Designing a nanobody against an HNH endonuclease

Target, HNH endonuclease: MTKTHLKSKHPLYGVWNGMKQRCNNPNQTKYKNYGARGIHLCENWQNNFETFFNWSILNGYSYGLTIDRIDVNGNYEPNNCRWVSQKVQQNNRSNNHLITDENGVTKTLAEWADSAKVTEVALARRIKNGMSVNEAITKGNLHPKFITINGETHNLKEWGAIKGYRRGLIPSRIERGWNPVKAVLTPPRKGNYVHS

Starting nanobody, numbered sequentially like the target: QVQLQESGGGLVQAGGSLRLTCALSERNSRITIMGWFRQPPGKEREFVASLLLKGGRTHYTDSVKGRFTISRDNAENTLYLQMNSLKTEDTAVYYCAALEESTSNSPSSYIYWGQGTQVTVSS

Predicted structure:
Amino acid sequence: MTKTHLKSKHPLYGVWNGMKQRCNNPNQTKYKNYGARGIHLCENWQNNFETFFNWSILNGYSYGLTIDRIDVNGNYEPNNCRWVSQKVQQNNRSNNHLITDENGVTKTLAEWADSAKVTEVALARRIKNGMSVNEAITKGNLHPKFITINGETHNLKEWGAIKGYRRGLIPSRIERGWNPVKAVLTPPRKGNYVHS
Amino acid sequence: QVQLQESGGGLVQAGGSLRLTCALSERNSRITIMGWFRQPPGKEREFVASLLLKGGRTHYTDSVKGRFTISRDNAENTLYLQMNSLKTEDTAVYYCAALEESTSNSPSSYIYWGQGTQVTVSS
């Protein structure tokens, strides 16, 4: 008995249907990252679950693995797909982005975060908030100890107390990439003060 | 039709090497992937390695990466599995497999399996 009986309840059916949805259905939330970019399934997979199933079995599928395109700009097809753990797939996401520093070194966000010894979330936030790549990579997790404004020097806790800001507002702004002076002087939204 | 015959199995001590061979009975242009699976004693058949015939891309299960190498000789219609640094947990019946891909004239795909060859790794 070497022939596999295919059922719609097999986990691979969900994987197959998910690929078809994000490539073919404009109403699918992920369509903008797949179908809208011209990414599609090859004809054999588009039209026949059994073909995809047999490829998956022969190409190393096991429960818990996810399908990954080797070229994130390429299609779902046998020569461009592999089965990987979730961690490898996250490194190869199309919107993760190769990031190039001013020395010409190119790595993924995850690789840069690891070498810079910061979390991916912190690094991504710094870049999203307008910090240059080189500054974001070299900043580390350090906050300035003191901020001087118009000749007046205080640490972050002291500035927060002087301005009446909630604990942690100024450090959070600096972590998000704000200039320290801006982080102290910019009025926050209602609710980010200690009390009225 | 398409038939696969494995050979090269046997008894080997841990740390040793074996080379498995799989002969494909006929050239079939619809065969697009070949691979090796294994069935350890009392367990289900599991994936070991695969080779895409066009382009030569390989894939390995994590437990054999760096120790096993899949390769093919196009002229002889033969698939190989070089197994180095063998461990007792590599003991299994090893199966060769080939995927026949669907075409416009044949909409089904099919996996052909060999009969298996025993590999036993002693401590």
């Amino acid at each position: 008995m070497t022939k596999t009986h295919l059922k719609s309840k097999h986990p691979l059916y969900g994987v197959w249907n998910g690929m078809k949805q994000r490539c073919n259905n404009p109403n699918q939330t992920k369509y903008k990252n797949y179908g809208a970019r011209g990414i599609h399934l090859c004809e054999n997979w588009q039209n026949n679950f059994e073909t995809f199933f047999n490829w998956s079995i022969l190409n190393g599928y096991s429960y818990g693995l996810t399908i990954d395109r080797i070229d994130v700009n390429g299609n779902y097809e046998p020569n461009n797909c592999r089965w990987v753990s979730q961690k490898v797939q996250q490194n190869n996401r199309s919107n993760n982005h190769l990031i190039t520093d001013e020395n010409g070194v190119t790595k993924t966000l995850a690789e840069w975060a690891d070498s810079a010894k910061v979390t991916e979330v912190a690094l991504a936030r710094r870049i999203k908030n307008g910090m240059s790549v080189n500054e974001a990579i070299t900043k580390g997790n350090l906050h300035p100890k003191f901020i001087t404004i118009n000749g007046e020097t205080h640490n972050l806790k002291e500035w927060g107390a002087i301005k009446g800001y909630r604990r942690g507002l100024i450090p959070s702004r600096i972590e998000r990439g704000w200039n320290p002076v801006k982080a102290v002087l910019t009025p926050p939204r209602k609710g980010n003060y200690v009390h009225s | 039709q398409v038939q696969l015959q494995e050979s090269g199995g046997g008894l080997v001590q841990a740390g040793g090497s074996l080379r498995l061979t799989c002969a494909l009975s006929e050239r079939n242009s619809r065969i697009t992937i070949m691979g090796w699976f294994r069935q350890p004693p009392g367990k289900e058949r599991e994936f070991v390695a695969s080779l895409l015939l066009k382009g030569g891309r390989t894939h390995y299960t994590d437990s054999v990466k760096g120790r096993f190498t899949i390769s093919r000789d196009n002229a002889e219609n033969t698939l190989y599995l070089q197994m180095n640094s063998l461990k007792t947990e590599d003991t299994a019946v090893y199966y060769c497999a080939a995927l026949e891909e669907s075409t416009s004239n044949s909409p089904s795909s099919y996996i052909y399996w060999g009969q298996g060859t025993q590999v036993t790794v002693s401590s």

All structures and effects on binding here are computed estimates, presumably reasonable, and none has been measured.

The first variant carries S108D in the binder's CDR3, and predicted affinity decreases. The serine only grazes target E50, and with aspartate the nanobody has no reliable placement on the target. Repulsion between the two acidic side chains is a plausible cause. The starting design remains the parent sequence.

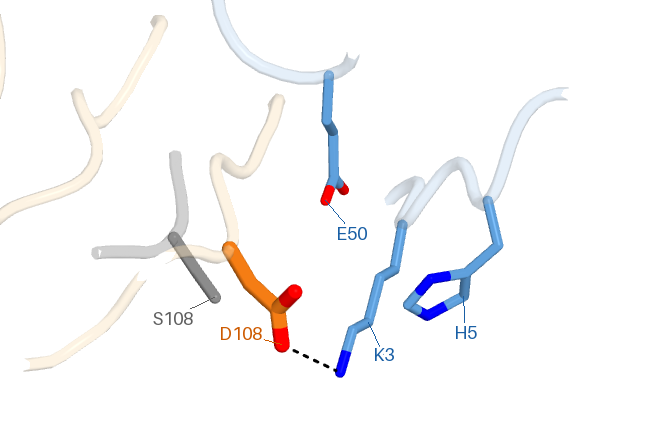
S108D near target K3, H5 and E50, with the old side chain in gray, the new one in orange and target residues in blue. Here and below, any dashes link polar atoms that lie close in one sampled model; the description keeps to bonds found in a majority of the models.

Next door, S109T is predicted to be harmful. Binder S109 rests against target T51 and hydrogen bonds to target N54 through both backbone and side chain. Threonine keeps a hydroxyl, yet the binding mode becomes uncertain, which suggests little room for its extra methyl group.

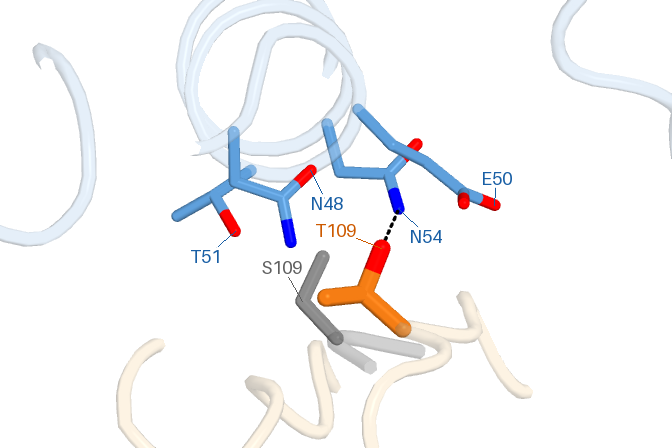
S109T with target N48, E50, T51 and N54.

With L52M in CDR2, the modelled interface improves. Leucine contacts target N79, while methionine reaches both P78 and N79, perhaps because its longer, unbranched chain follows this loop better. The gain comes despite the loss of hydrogen bonds from binder S50 to target N59 and from binder E101 to target N44. This variant becomes the parent sequence.

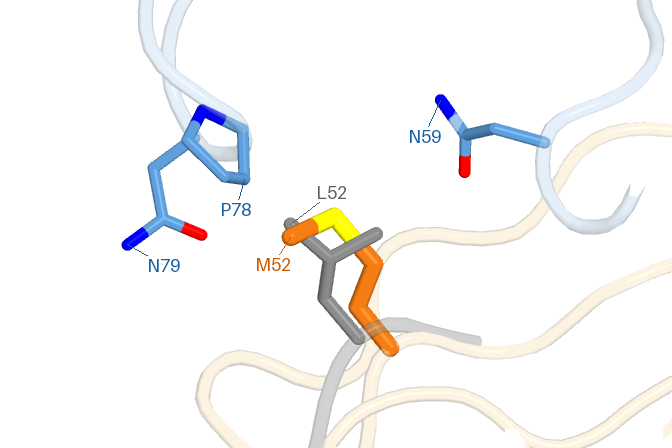
L52M with target N59, P78 and N79.

The CDR2 change S50A is predicted to be harmless. Serine hydrogen bonds to the backbone of target L58, whereas alanine only brushes that residue, and binder R57 also loses its bond to the backbone of target N79. Neither bond seems essential here, but with no gain the change is not kept.

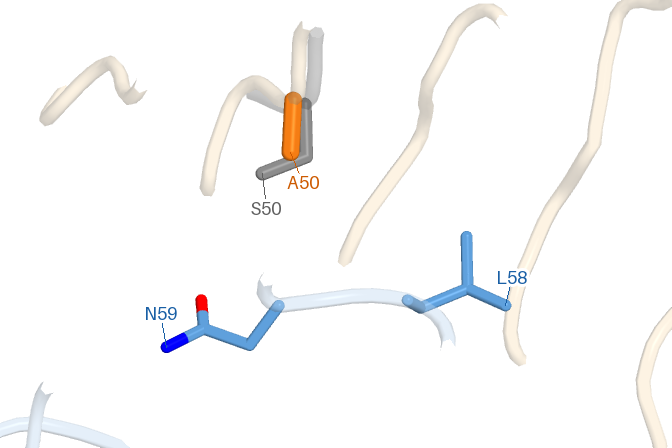
S50A beside target L58 and N59.

Computed binding goes down when the binder takes M52E. Methionine lies against target P78 and N79, while the glutamate variant cannot be placed with confidence. A charged carboxylate is probably a poor partner for the nonpolar proline ring, and M52 stays.

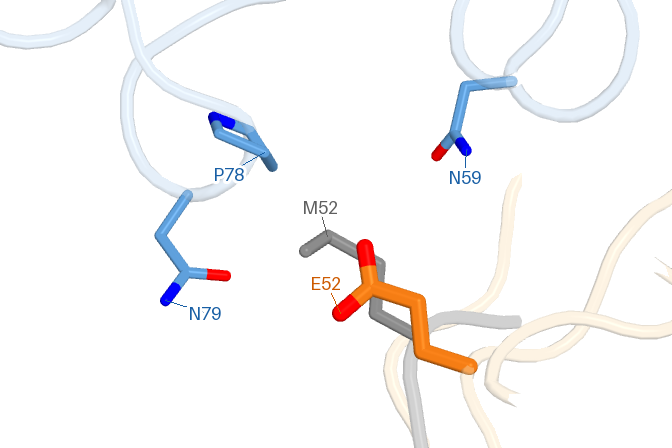
M52E with target N59, P78 and N79.

Back in CDR3, S109I makes predicted affinity fall sharply. The serine's hydrogen bonds to target N54 give way to an ill-defined complex. Isoleucine has no hydroxyl and, like threonine, branches close to the backbone, so both results point to a site that needs a small side chain.

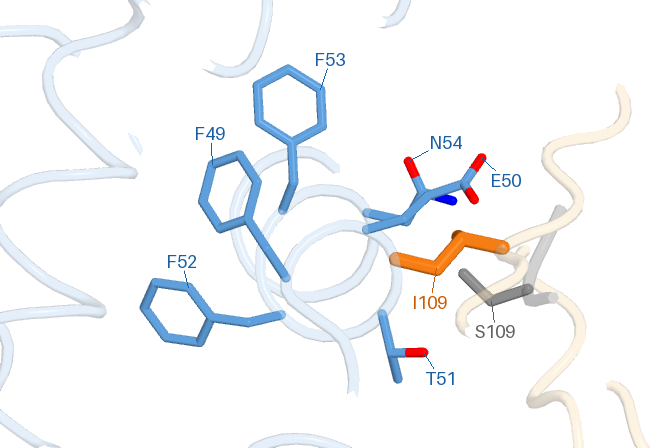
S109I laid onto the earlier design's pose, with target F49, E50, T51, F52, F53 and N54.

The modelled interface deteriorates badly with I111M, also in CDR3. Isoleucine sits against N54, I57 and L58 on a target helix, and no dependable arrangement emerges with methionine. Since both are hydrophobic, the compact, branched shape of isoleucine is probably what matters.

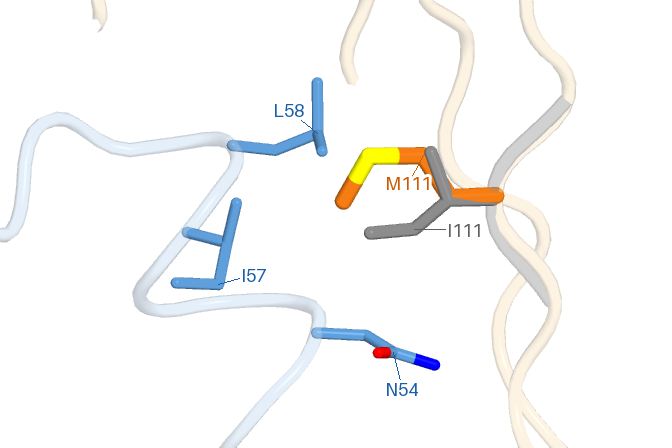
I111M laid onto the earlier design's pose, with target N54, I57 and L58.

R57I, in the binder's CDR2, is predicted to be very harmful. Arginine leans on target I70 and hydrogen bonds to the backbone of target N79. Isoleucine could in principle offer I70 a nonpolar partner, but the nanobody's position becomes uncertain. Its branched shape may fit poorly against these loops.

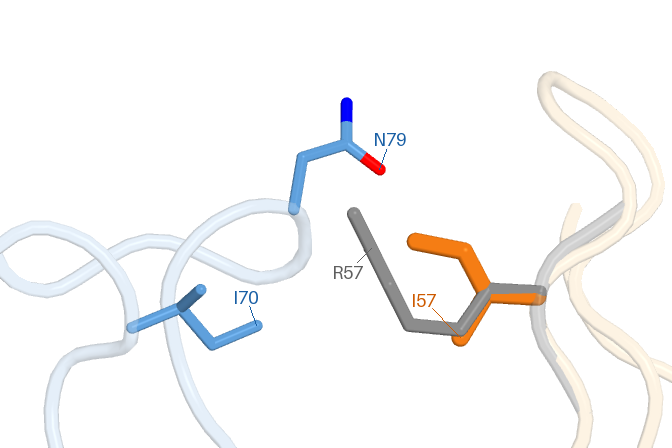
R57I overlaid on the earlier design's pose, with target I70 and N79.

Predicted affinity decreases with S102Y in CDR3. Serine makes only glancing contact with target N44 and T51. The tyrosine variant has no well-defined binding mode, so this light contact may not mean there is space for an aromatic ring.

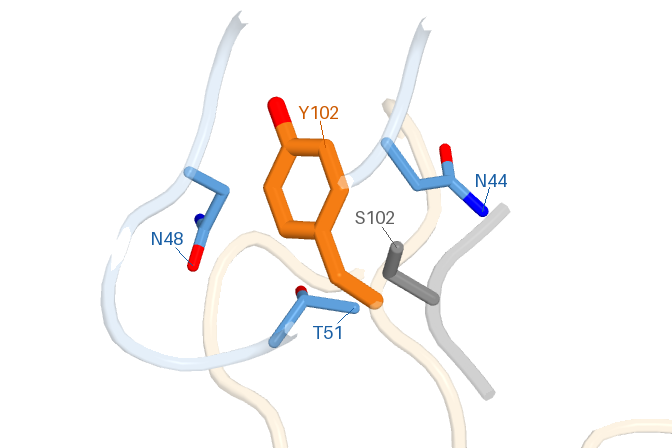
S102Y near target N44, N48 and T51.

With the binder change I111Q, computed binding goes down steeply. Isoleucine covers target N54, I57 and L58, whereas glutamine leaves the complex unresolved. A flexible polar chain probably supplies neither the shape nor the nonpolar surface that this helix face favors.

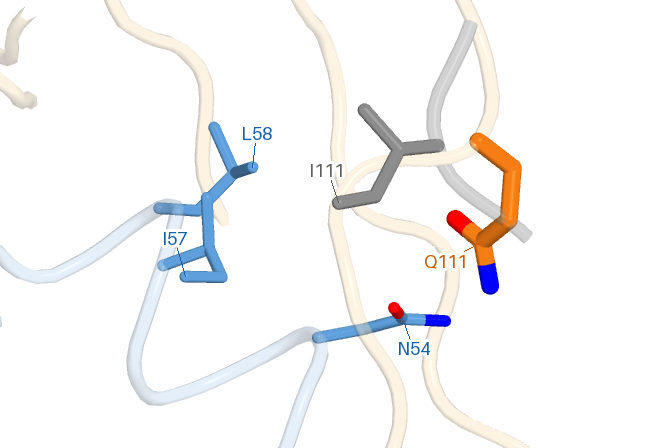
I111Q overlaid on the earlier design's pose, with target N54, I57 and L58.

Removing a binder side chain through R57G makes predicted affinity fall. Arginine's contact with target I70 and its bond to the N79 backbone disappear, and glycine makes no consistent contact in their place. Leaving this patch uncovered is the likely cost.

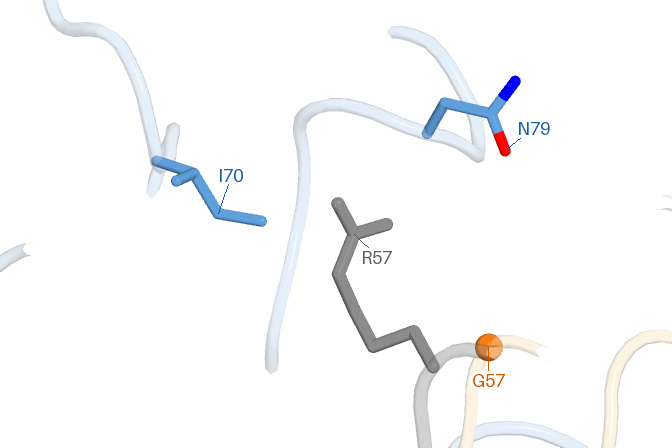
R57G with target I70 and N79.

S50Y in CDR2 causes the modelled interface to deteriorate severely. The serine bonds to the backbone of target L58, and with tyrosine no convincing complex forms. Alanine loses the same bond without harm, so crowding by the ring is the likelier explanation.

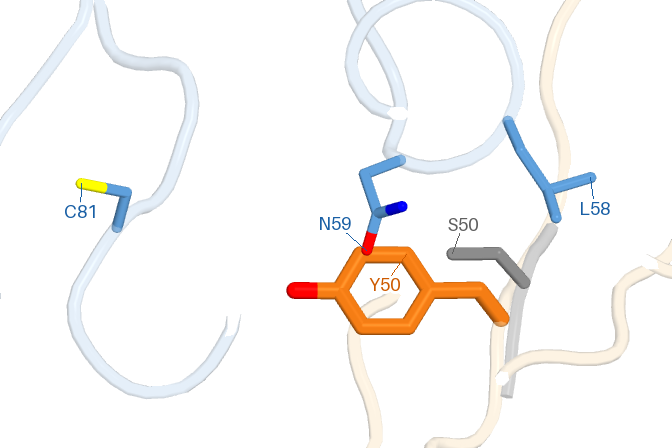
S50Y with target L58, N59 and C81.

Computed binding is essentially unchanged by P107D in CDR3. Proline hydrogen bonds to target N48 through its backbone, while aspartate only skims that residue. The position appears fairly tolerant, though the parent sequence keeps its proline.

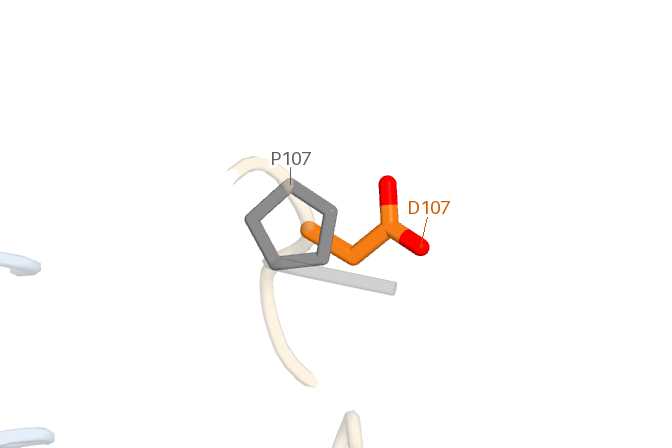
P107D, with no target residue close enough to be drawn.

The binder change R57K is predicted to be harmful. Lysine keeps the positive charge, but where arginine engages target I70 and the N79 backbone, this variant has no trustworthy placement. Charge alone does not seem to be what the site rewards.

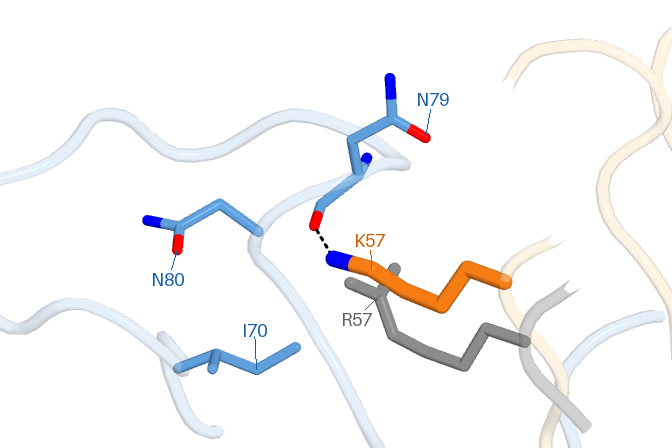
R57K with target I70, N79 and N80.

In CDR1, I33S makes predicted affinity rise markedly. Isoleucine contacts target L58, and serine keeps that contact while adding a hydrogen bond to target N59. A small hydroxyl side chain may suit this polar end of the helix better. Elsewhere, binder P107 now rests on target N44, and binder S50 loses its bond to the L58 backbone. I33S joins L52M in the parent sequence.

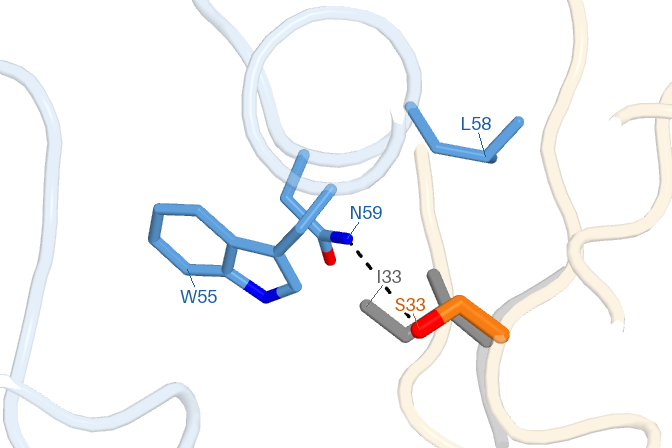
I33S with target W55, L58 and N59.

On this parent sequence, predicted affinity increases with R57P. Arginine here touches target I70 and hydrogen bonds to the backbones of target P78, N79 and C81. Proline gives up those bonds and sits against I70 and N79. Binder S50 gains contact and a hydrogen bond with target N59, which binder H59 now also touches, while binder S33 and P107 stop resting on target L58 and N44, respectively.

The rigid ring may settle CDR2 against the target in a way that isoleucine, glycine and lysine do not, although those variants lack I33S and are not strictly comparable. R57P is carried forward.

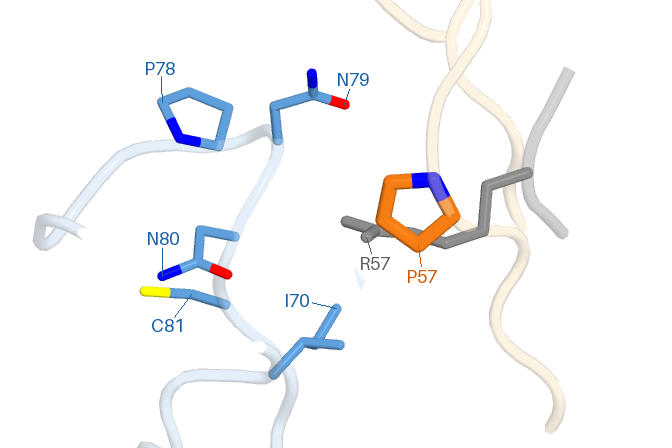
R57P with target I70, P78, N79, N80 and C81.

I111D in CDR3 is predicted to be strongly harmful. In the parent sequence, isoleucine lies against target N54 and I57, and with aspartate the nanobody cannot be reliably positioned. A short, charged side chain probably loses the close fit and is costly to bury beside target I57.

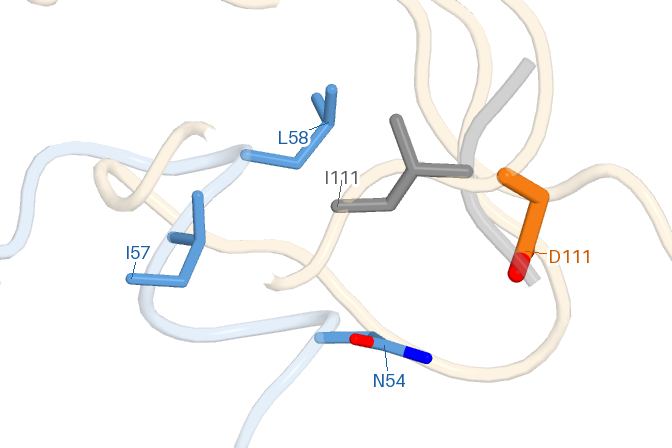
I111D laid onto the earlier design's pose, with target N54, I57 and L58.

The best design overall combines I33S, L52M and R57P. Its interface is modelled with confidence, and its predicted affinity is far above that of the start.

Final sequence: QVQLQESGGGLVQAGGSLRLTCALSERNSRITSMGWFRQPPGKEREFVASLMLKGGPTHYTDSVKGRFTISRDNAENTLYLQMNSLKTEDTAVYYCAALEESTSNSPSSYIYWGQGTQVTVSS

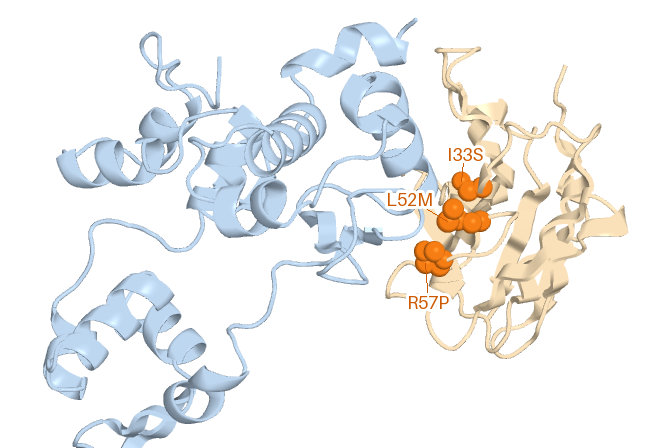
The whole final complex, with the target in pale blue, the binder in pale orange and side chains that differ from the start as orange spheres.

The predictions favor a binder that covers the target helix around N54, W55, I57 and L58 with well-fitted nonpolar side chains. Binder F37, F47, L99 and I111 do this in the final design. Of these only position 111 is varied, and it strongly prefers isoleucine to methionine, glutamine or aspartate. Against the target loops at I70, P78 and N79, the favored binder residues are a flexible, nonpolar methionine at 52 and a compact, rigid proline at 57.

Around this core, the predictions favor small polar residues. Binder S109 hydrogen bonds to target N54, S50 to target N59, and S102 to target T51 and, through its backbone, N44. The backbone of binder P107 bonds to target N48, though aspartate is tolerated there. Serine is also much preferred to isoleucine at binder position 33, even though it is not among the steady contacts of the final complex.

The changes to avoid, as modelled, are added bulk at binder positions 50, 102 and 109, acidic side chains at 52, 108 and 111, and isoleucine, glycine or lysine at 57. Even conservative changes at 109 and 111 lower predicted affinity, so on this helix shape appears to count as much as chemical class.